Researcher: The target is a HicB-like antitoxin domain-containing protein from Leptospira, possibly just one domain of it: MISYPAILTEDKNEGGYTVEFPDLPGCITEGDTLEEALAFAKDALLLYLESIDSRKIKIPRPSERKGKNVFQIRPERKSGLRFS

The starting design is a 67-residue minibinder: ELEELRDGDRAEIYYDEESGLYFVELRTPDGIVRIIAFDEDGNLAAVASASASRRRRAMSRILELLR

How does it sit?

Modeller: Its fourth strand, including Val47, Ser49 and Ser51, forms backbone hydrogen bonds with target Gly26, Ile28 and Glu30. Its third and fourth strands cover a target helix bearing Phe40, Asp43, Leu47 and Tyr48, while its own helix lies over target Ile28 and Glu30. All structures here are computed, and each effect comes from comparing predicted interfaces, with nothing measured.

Researcher: The first variant combines R6Y, T28M and A48M. Binder Ala48 touches target Ile28, while the other two have no steady contact. What happens?

Modeller: The modelled interaction gets weaker, so the starting design remains the baseline. Met48 reaches target Ile28 and Thr29, but binder Glu3 loses its salt bridge to target Arg82. Methionine may crowd the strand pairing, though no edit can be singled out.

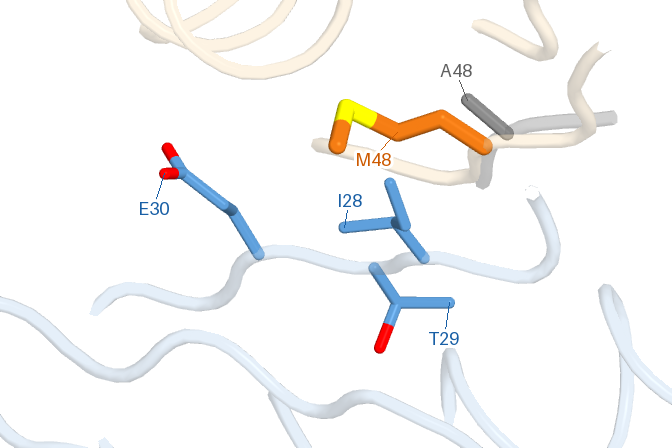
A48M beside target Ile28, Thr29 and Glu30, with the old side chain gray, the new one orange and target residues blue. Dashes in these pictures mark polar contacts in a single prediction; the discussion ignores those that don't recur across predictions.

Researcher: What about L26M, I32E and S51M? Binder Leu26 touches target Leu81, Ile32 and Ser51 touch target Phe40, and Ser51 hydrogen-bonds to target Glu30 and Asp32.

Modeller: The modelled interaction stays about level, and the baseline stands. Binder Glu32 gains a salt bridge to target Lys78, but Met26 loses contact and Met51 keeps only target Phe40. Gains and losses may cancel.

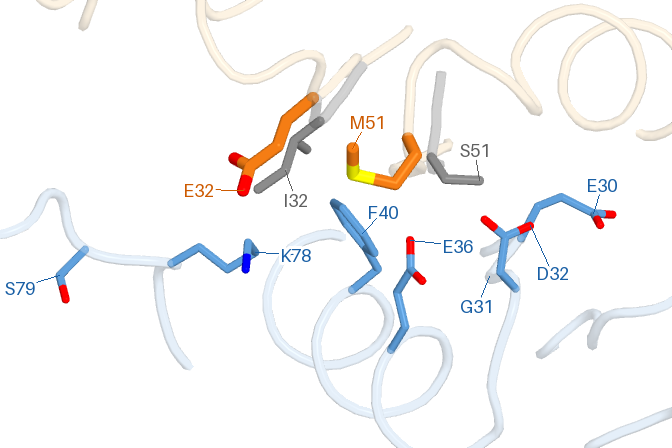
S51M and I32E near target Glu30, Asp32, Phe40 and Lys78.

Researcher: And R57Y? That helix arginine forms salt bridges with target Asp11 and Glu14 and touches Glu30.

Modeller: This strengthens the modelled interaction and becomes the baseline. Tyr57 gives up the salt bridges and rests against target Glu14 and Glu30. Exposed charge pairs compete with water, so a ring covering the glutamates' carbon chains may be worth more.

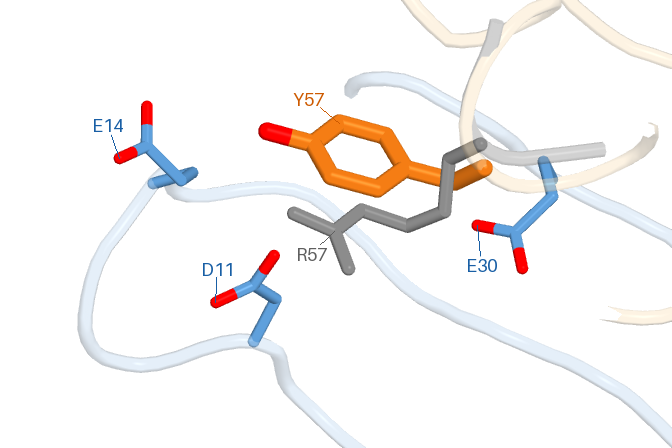
R57Y with target Asp11, Glu14 and Glu30.

Researcher: How about E1S, A50V and A58I? Binder Glu1 grazes the target's tail, and both alanines touch target Glu30.

Modeller: The modelled interaction gets stronger, and all three carry forward. Ser1 has no steady contact, but Val50 adds target Thr29 and Ile58 adds target Ile28 and Thr29. The branched side chains plausibly fill space over that strand, although the credit belongs to the group.

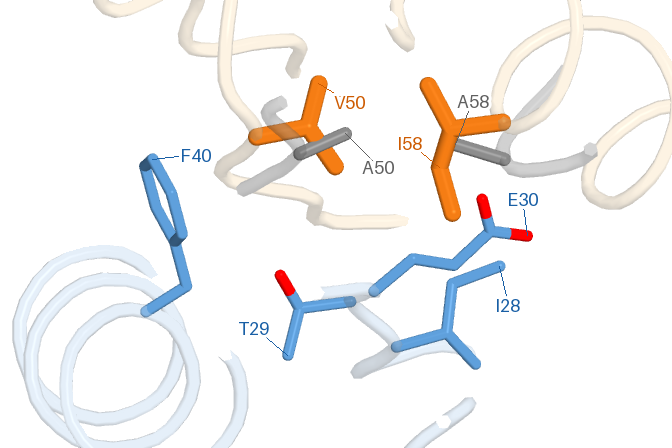
A58I and A50V with target Ile28, Thr29, Glu30 and Phe40.

Researcher: Take I32F, R34H and R54Q. Binder Ile32 touches target Phe40 and Lys78. Arg34 forms a salt bridge with target Asp43, and Arg54 with target Glu30 and Asp32.

Modeller: The modelled interaction becomes far weaker, with no reliable placement of the binder. The baseline holds. Removing two positive charges facing acidic residues is a likely cost, but the bulkier phenylalanine could also contribute.

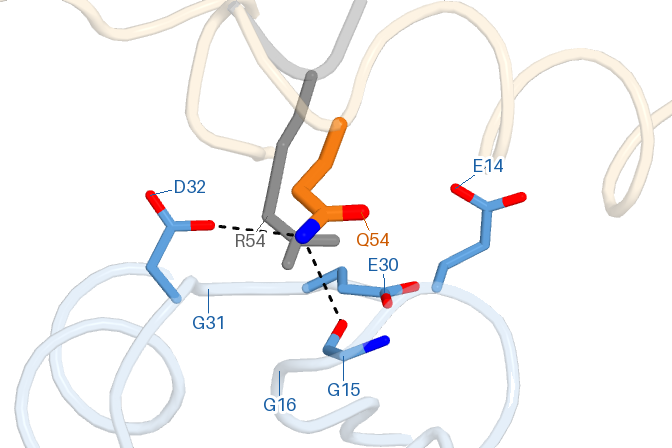
R54Q near target Glu30, Gly31 and Asp32.

Researcher: What do N43G, V47S and S49Q do? Binder Asn43 brushes target Arg55. Val47 pairs with the target strand and touches target Leu47 and Tyr48, while Ser49 hydrogen-bonds to target Thr29 and Asp43.

Modeller: They greatly weaken the modelled interaction and are dropped. The binding arrangement is uncertain. Serine may be too polar for that hydrophobic patch, or glutamine too long for the space beside the target helix.

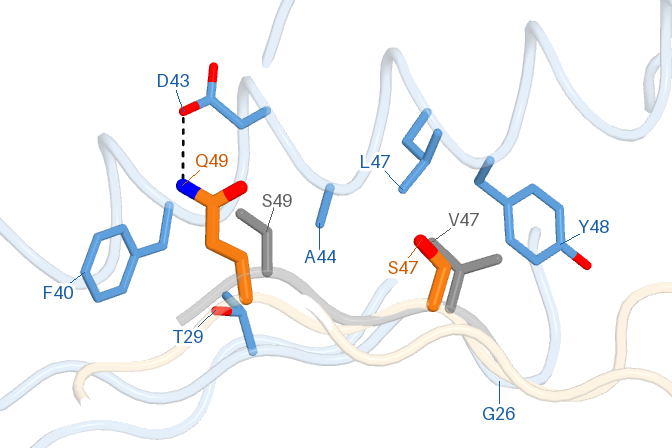
V47S and S49Q among target Thr29, Asp43, Leu47 and Tyr48.

Researcher: And I32V alone, where the isoleucine meets target Phe40 and Lys78?

Modeller: The modelled interaction is essentially unchanged, so Ile32 stays. Valine keeps target Phe40 and loses Lys78, suggesting that the extra reach adds little here.

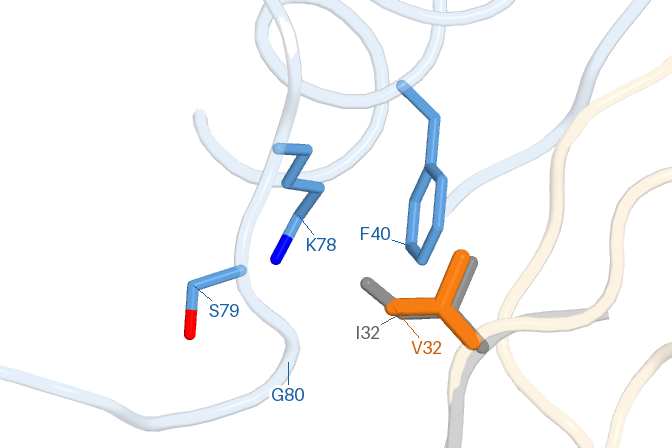
I32V near target Phe40, Lys78 and Gly80.

Researcher: What about A46Y? That alanine only skims target Gly26.

Modeller: It makes little difference to the modelled interaction and is not kept. Tyr46 settles against target Gly26, while binder Leu65 loses target Ile28. There seems to be room for a ring, without a net benefit.

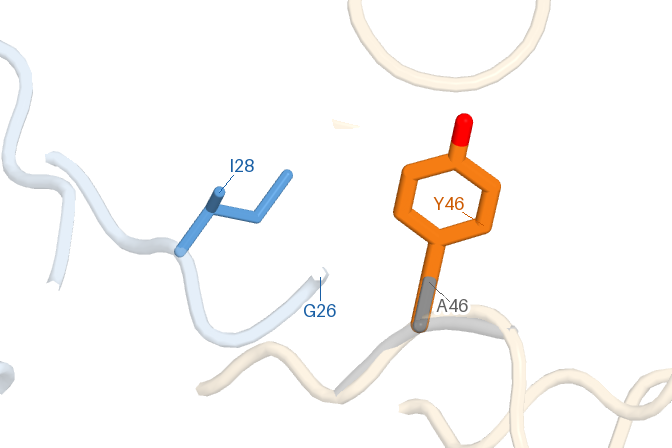
A46Y beside target Gly26 and Ile28.

Researcher: In the binder's helix, Ile62 touches target Ile28. How does I62S fare?

Modeller: The modelled interaction gets much weaker, and the baseline keeps isoleucine. Ser62 has no steady target contact. A small polar group probably leaves a gap beside target Ile28, and may also loosen the binder's own core.

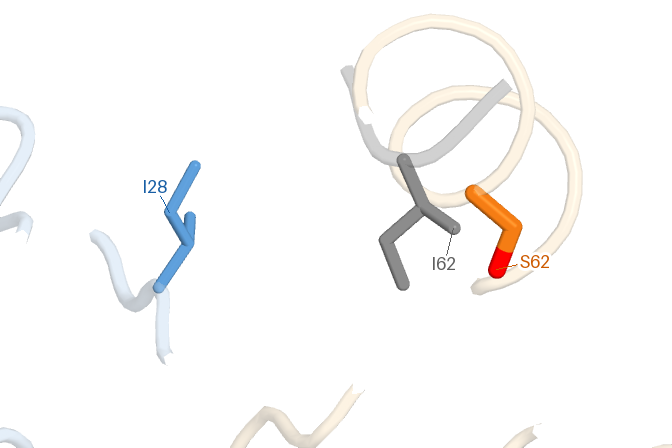
I62S beside target Ile28.

Researcher: And V47Y? The valine hydrogen-bonds through its backbone to target Gly26 and Ile28, and its side chain meets target Leu47 and Tyr48.

Modeller: The result is a far weaker modelled interaction without a dependable pose, so valine stays. The ring probably cannot fit against the target helix while the strands remain paired.

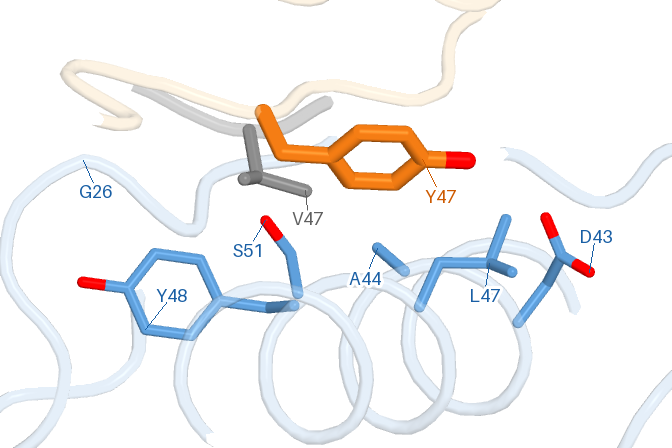
V47Y among target Gly26, Ala44, Leu47 and Tyr48.

Researcher: Consider I36N, F38L and A45G. Binder Ile36 touches target Leu47, Phe38 grazes target Arg55, and Ala45 grazes target Pro25 and Gly26.

Modeller: The modelled interaction weakens sharply, the binder's position is unresolved, and none is kept. Asparagine puts a polar group against a leucine, and glycine tends to destabilize strands. Either could matter, as could losing the ring.

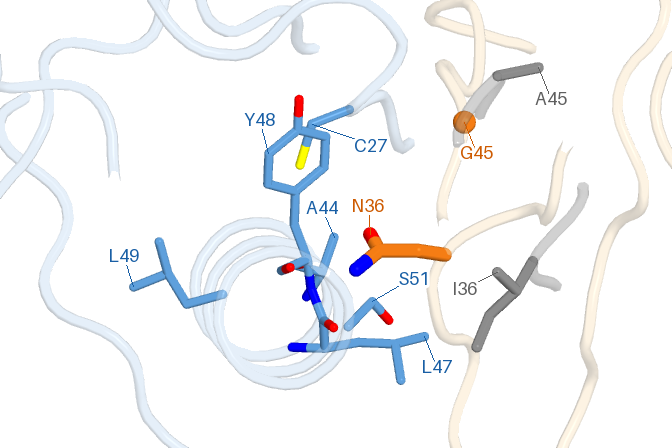
I36N and A45G near target Cys27, Leu47 and Tyr48, with the variant laid onto the earlier design's pose.

Researcher: What about V47A, at the valine that pairs with the target strand and touches target Leu47 and Tyr48?

Modeller: A stronger modelled interaction makes this the new baseline. Ala47 retains those contacts, and binder Arg61 gains a hydrogen bond to the backbone of target Val19. A methyl group may let the chains settle closer while staying nonpolar, which would also fit the poor results with tyrosine and the serine-containing variant.

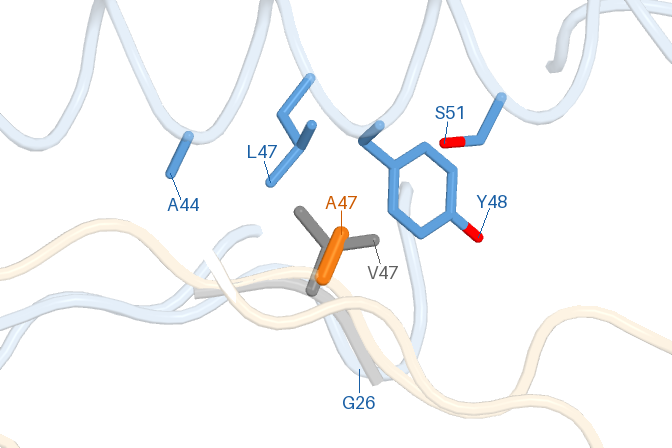
V47A among target Gly26, Ala44, Leu47 and Tyr48.

Researcher: Next door, binder Ala48 touches target Ile28. What does A48L do?

Modeller: It leaves the modelled interaction much weaker and is discarded. Leu48 still meets target Ile28, but binder Arg61 loses that residue and its hydrogen bonds to the backbone of target Val19 and Thr29. Extra bulk may displace the binder's helix, consistent with the earlier methionine variant.

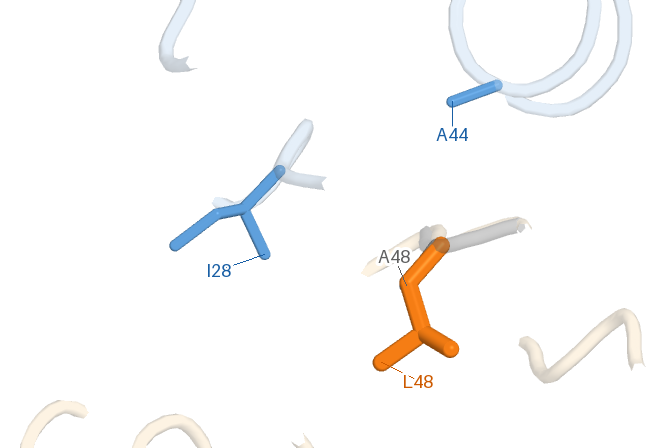
A48L near target Ile28 and Ala44.

Researcher: And V50A, where the valine rests on target Thr29?

Modeller: The modelled interaction falls off steeply, so Val50 remains. Alanine makes only glancing contacts, and binder Arg61 again loses both hydrogen bonds to the target backbone. This reversal isolates one edit from the earlier trio and suggests that valine fills useful space.

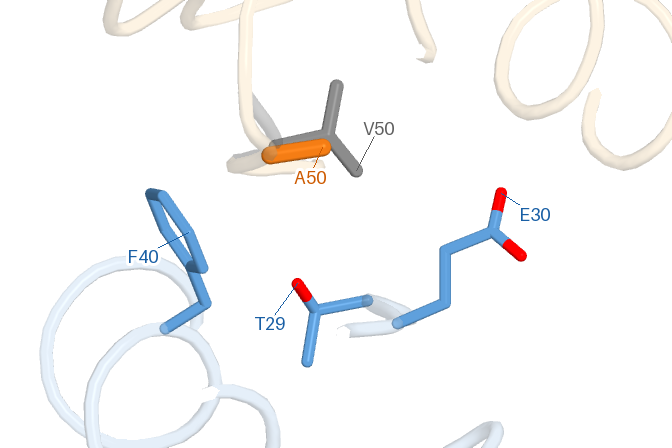
V50A near target Thr29, Glu30 and Phe40.

Researcher: Binder Ile58 spans target Ile28, Thr29 and Glu30. What happens with I58W?

Modeller: The modelled interaction gets far weaker, and Ile58 is retained. Tryptophan touches only target Glu30, while binder Arg61 loses target Ile28 and Val19. The broad ring probably fits this space less well than a compact branched chain.

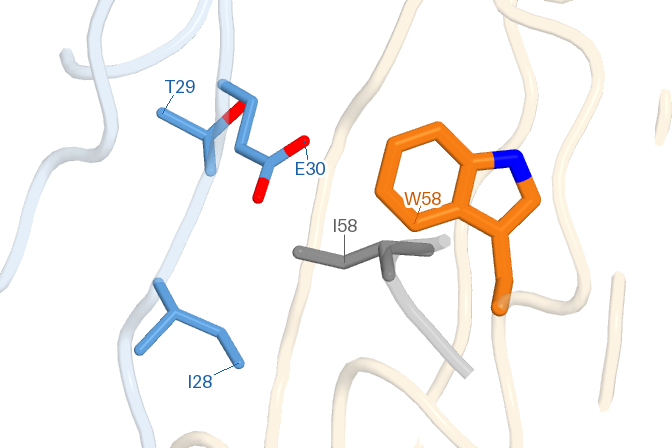
I58W with target Ile28, Thr29 and Glu30.

Researcher: How about D30G, I32V and A47V? Binder Asp30 hydrogen-bonds to the backbone of target Gly80, Ile32 touches target Phe40, Lys78 and Gly80, and Ala47 meets target Leu47 and Tyr48.

Modeller: Together they make the modelled interaction much weaker, leaving the baseline in place. Gly30 loses contact, Val32 keeps only target Phe40, and Val47 adds target Ala44. Restoring Val47 undoes an earlier gain, and a looser hold on the target's tail may compound that.

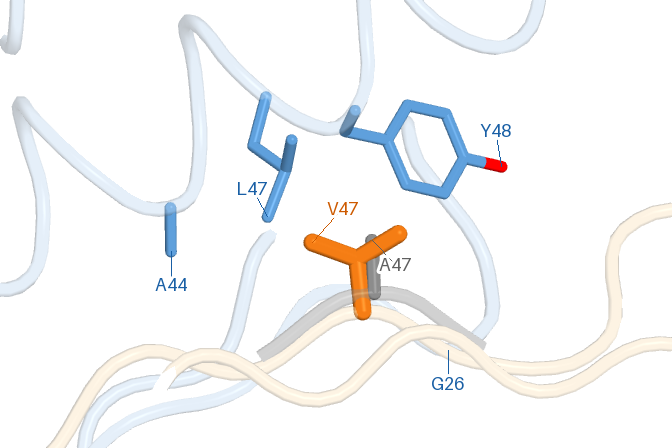
A47V among target Gly26, Ala44, Leu47 and Tyr48.

Researcher: And E4R, at a glutamate with no steady target contact?

Modeller: The modelled interaction holds about steady, and the edit is not adopted. Arg4 makes no lasting contact either, so the charge there seems unimportant. Binder Val50 loses target Thr29, which this edit's contacts do not explain.

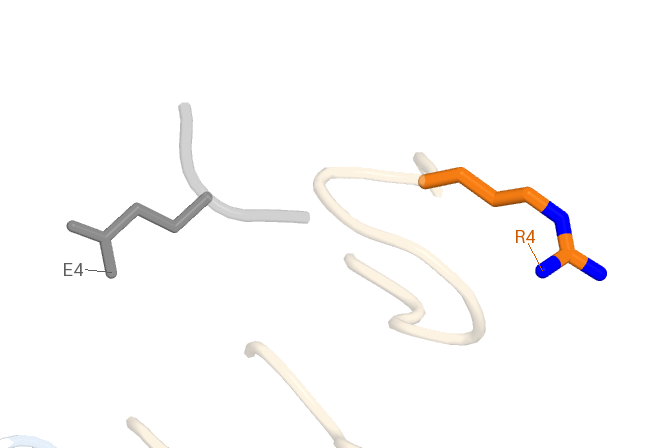
E4R, with the old binder laid onto the new pose and no target residue close enough to draw.

Researcher: Which design comes out best overall?

Modeller: The one carrying E1S, V47A, A50V, R57Y and A58I. Its modelled interaction is far stronger than the starting design's, and its interface is confidently predicted. Its sequence is: SLEELRDGDRAEIYYDEESGLYFVELRTPDGIVRIIAFDEDGNLAAAASVSASRRRYIMSRILELLR

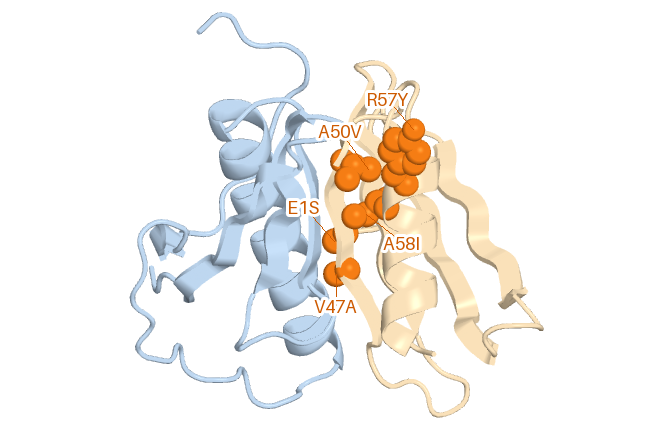
The final complex, with the target pale blue, the binder pale orange and side chains that differ from the start as orange spheres.

Researcher: So what does this target want from a binder?

Modeller: The predictions favor a strand paired with target Gly26 to Thr29, with side chains sized to each space. Binder positions 47 and 48 suit alanine, facing target Leu47 and Tyr48 on one side and Ile28 on the other. Over the target strand, they favor branched hydrophobic residues: Val50, Ile58 and Ile62. Tyrosine beats arginine at 57, although it has no steady contact in the final complex.

Around that core, the best design keeps Ile32 against target Phe40, Ile36 against target Leu47, and Ser49 bonded to target Asp43. Its Arg34, Arg54 and Arg61 pair with target Asp43, Glu30 and Asp32, though none of these arginines is tested alone. The predictions argue against bulk at 47 or 48, tryptophan at 58, and shrinking 50 or 62.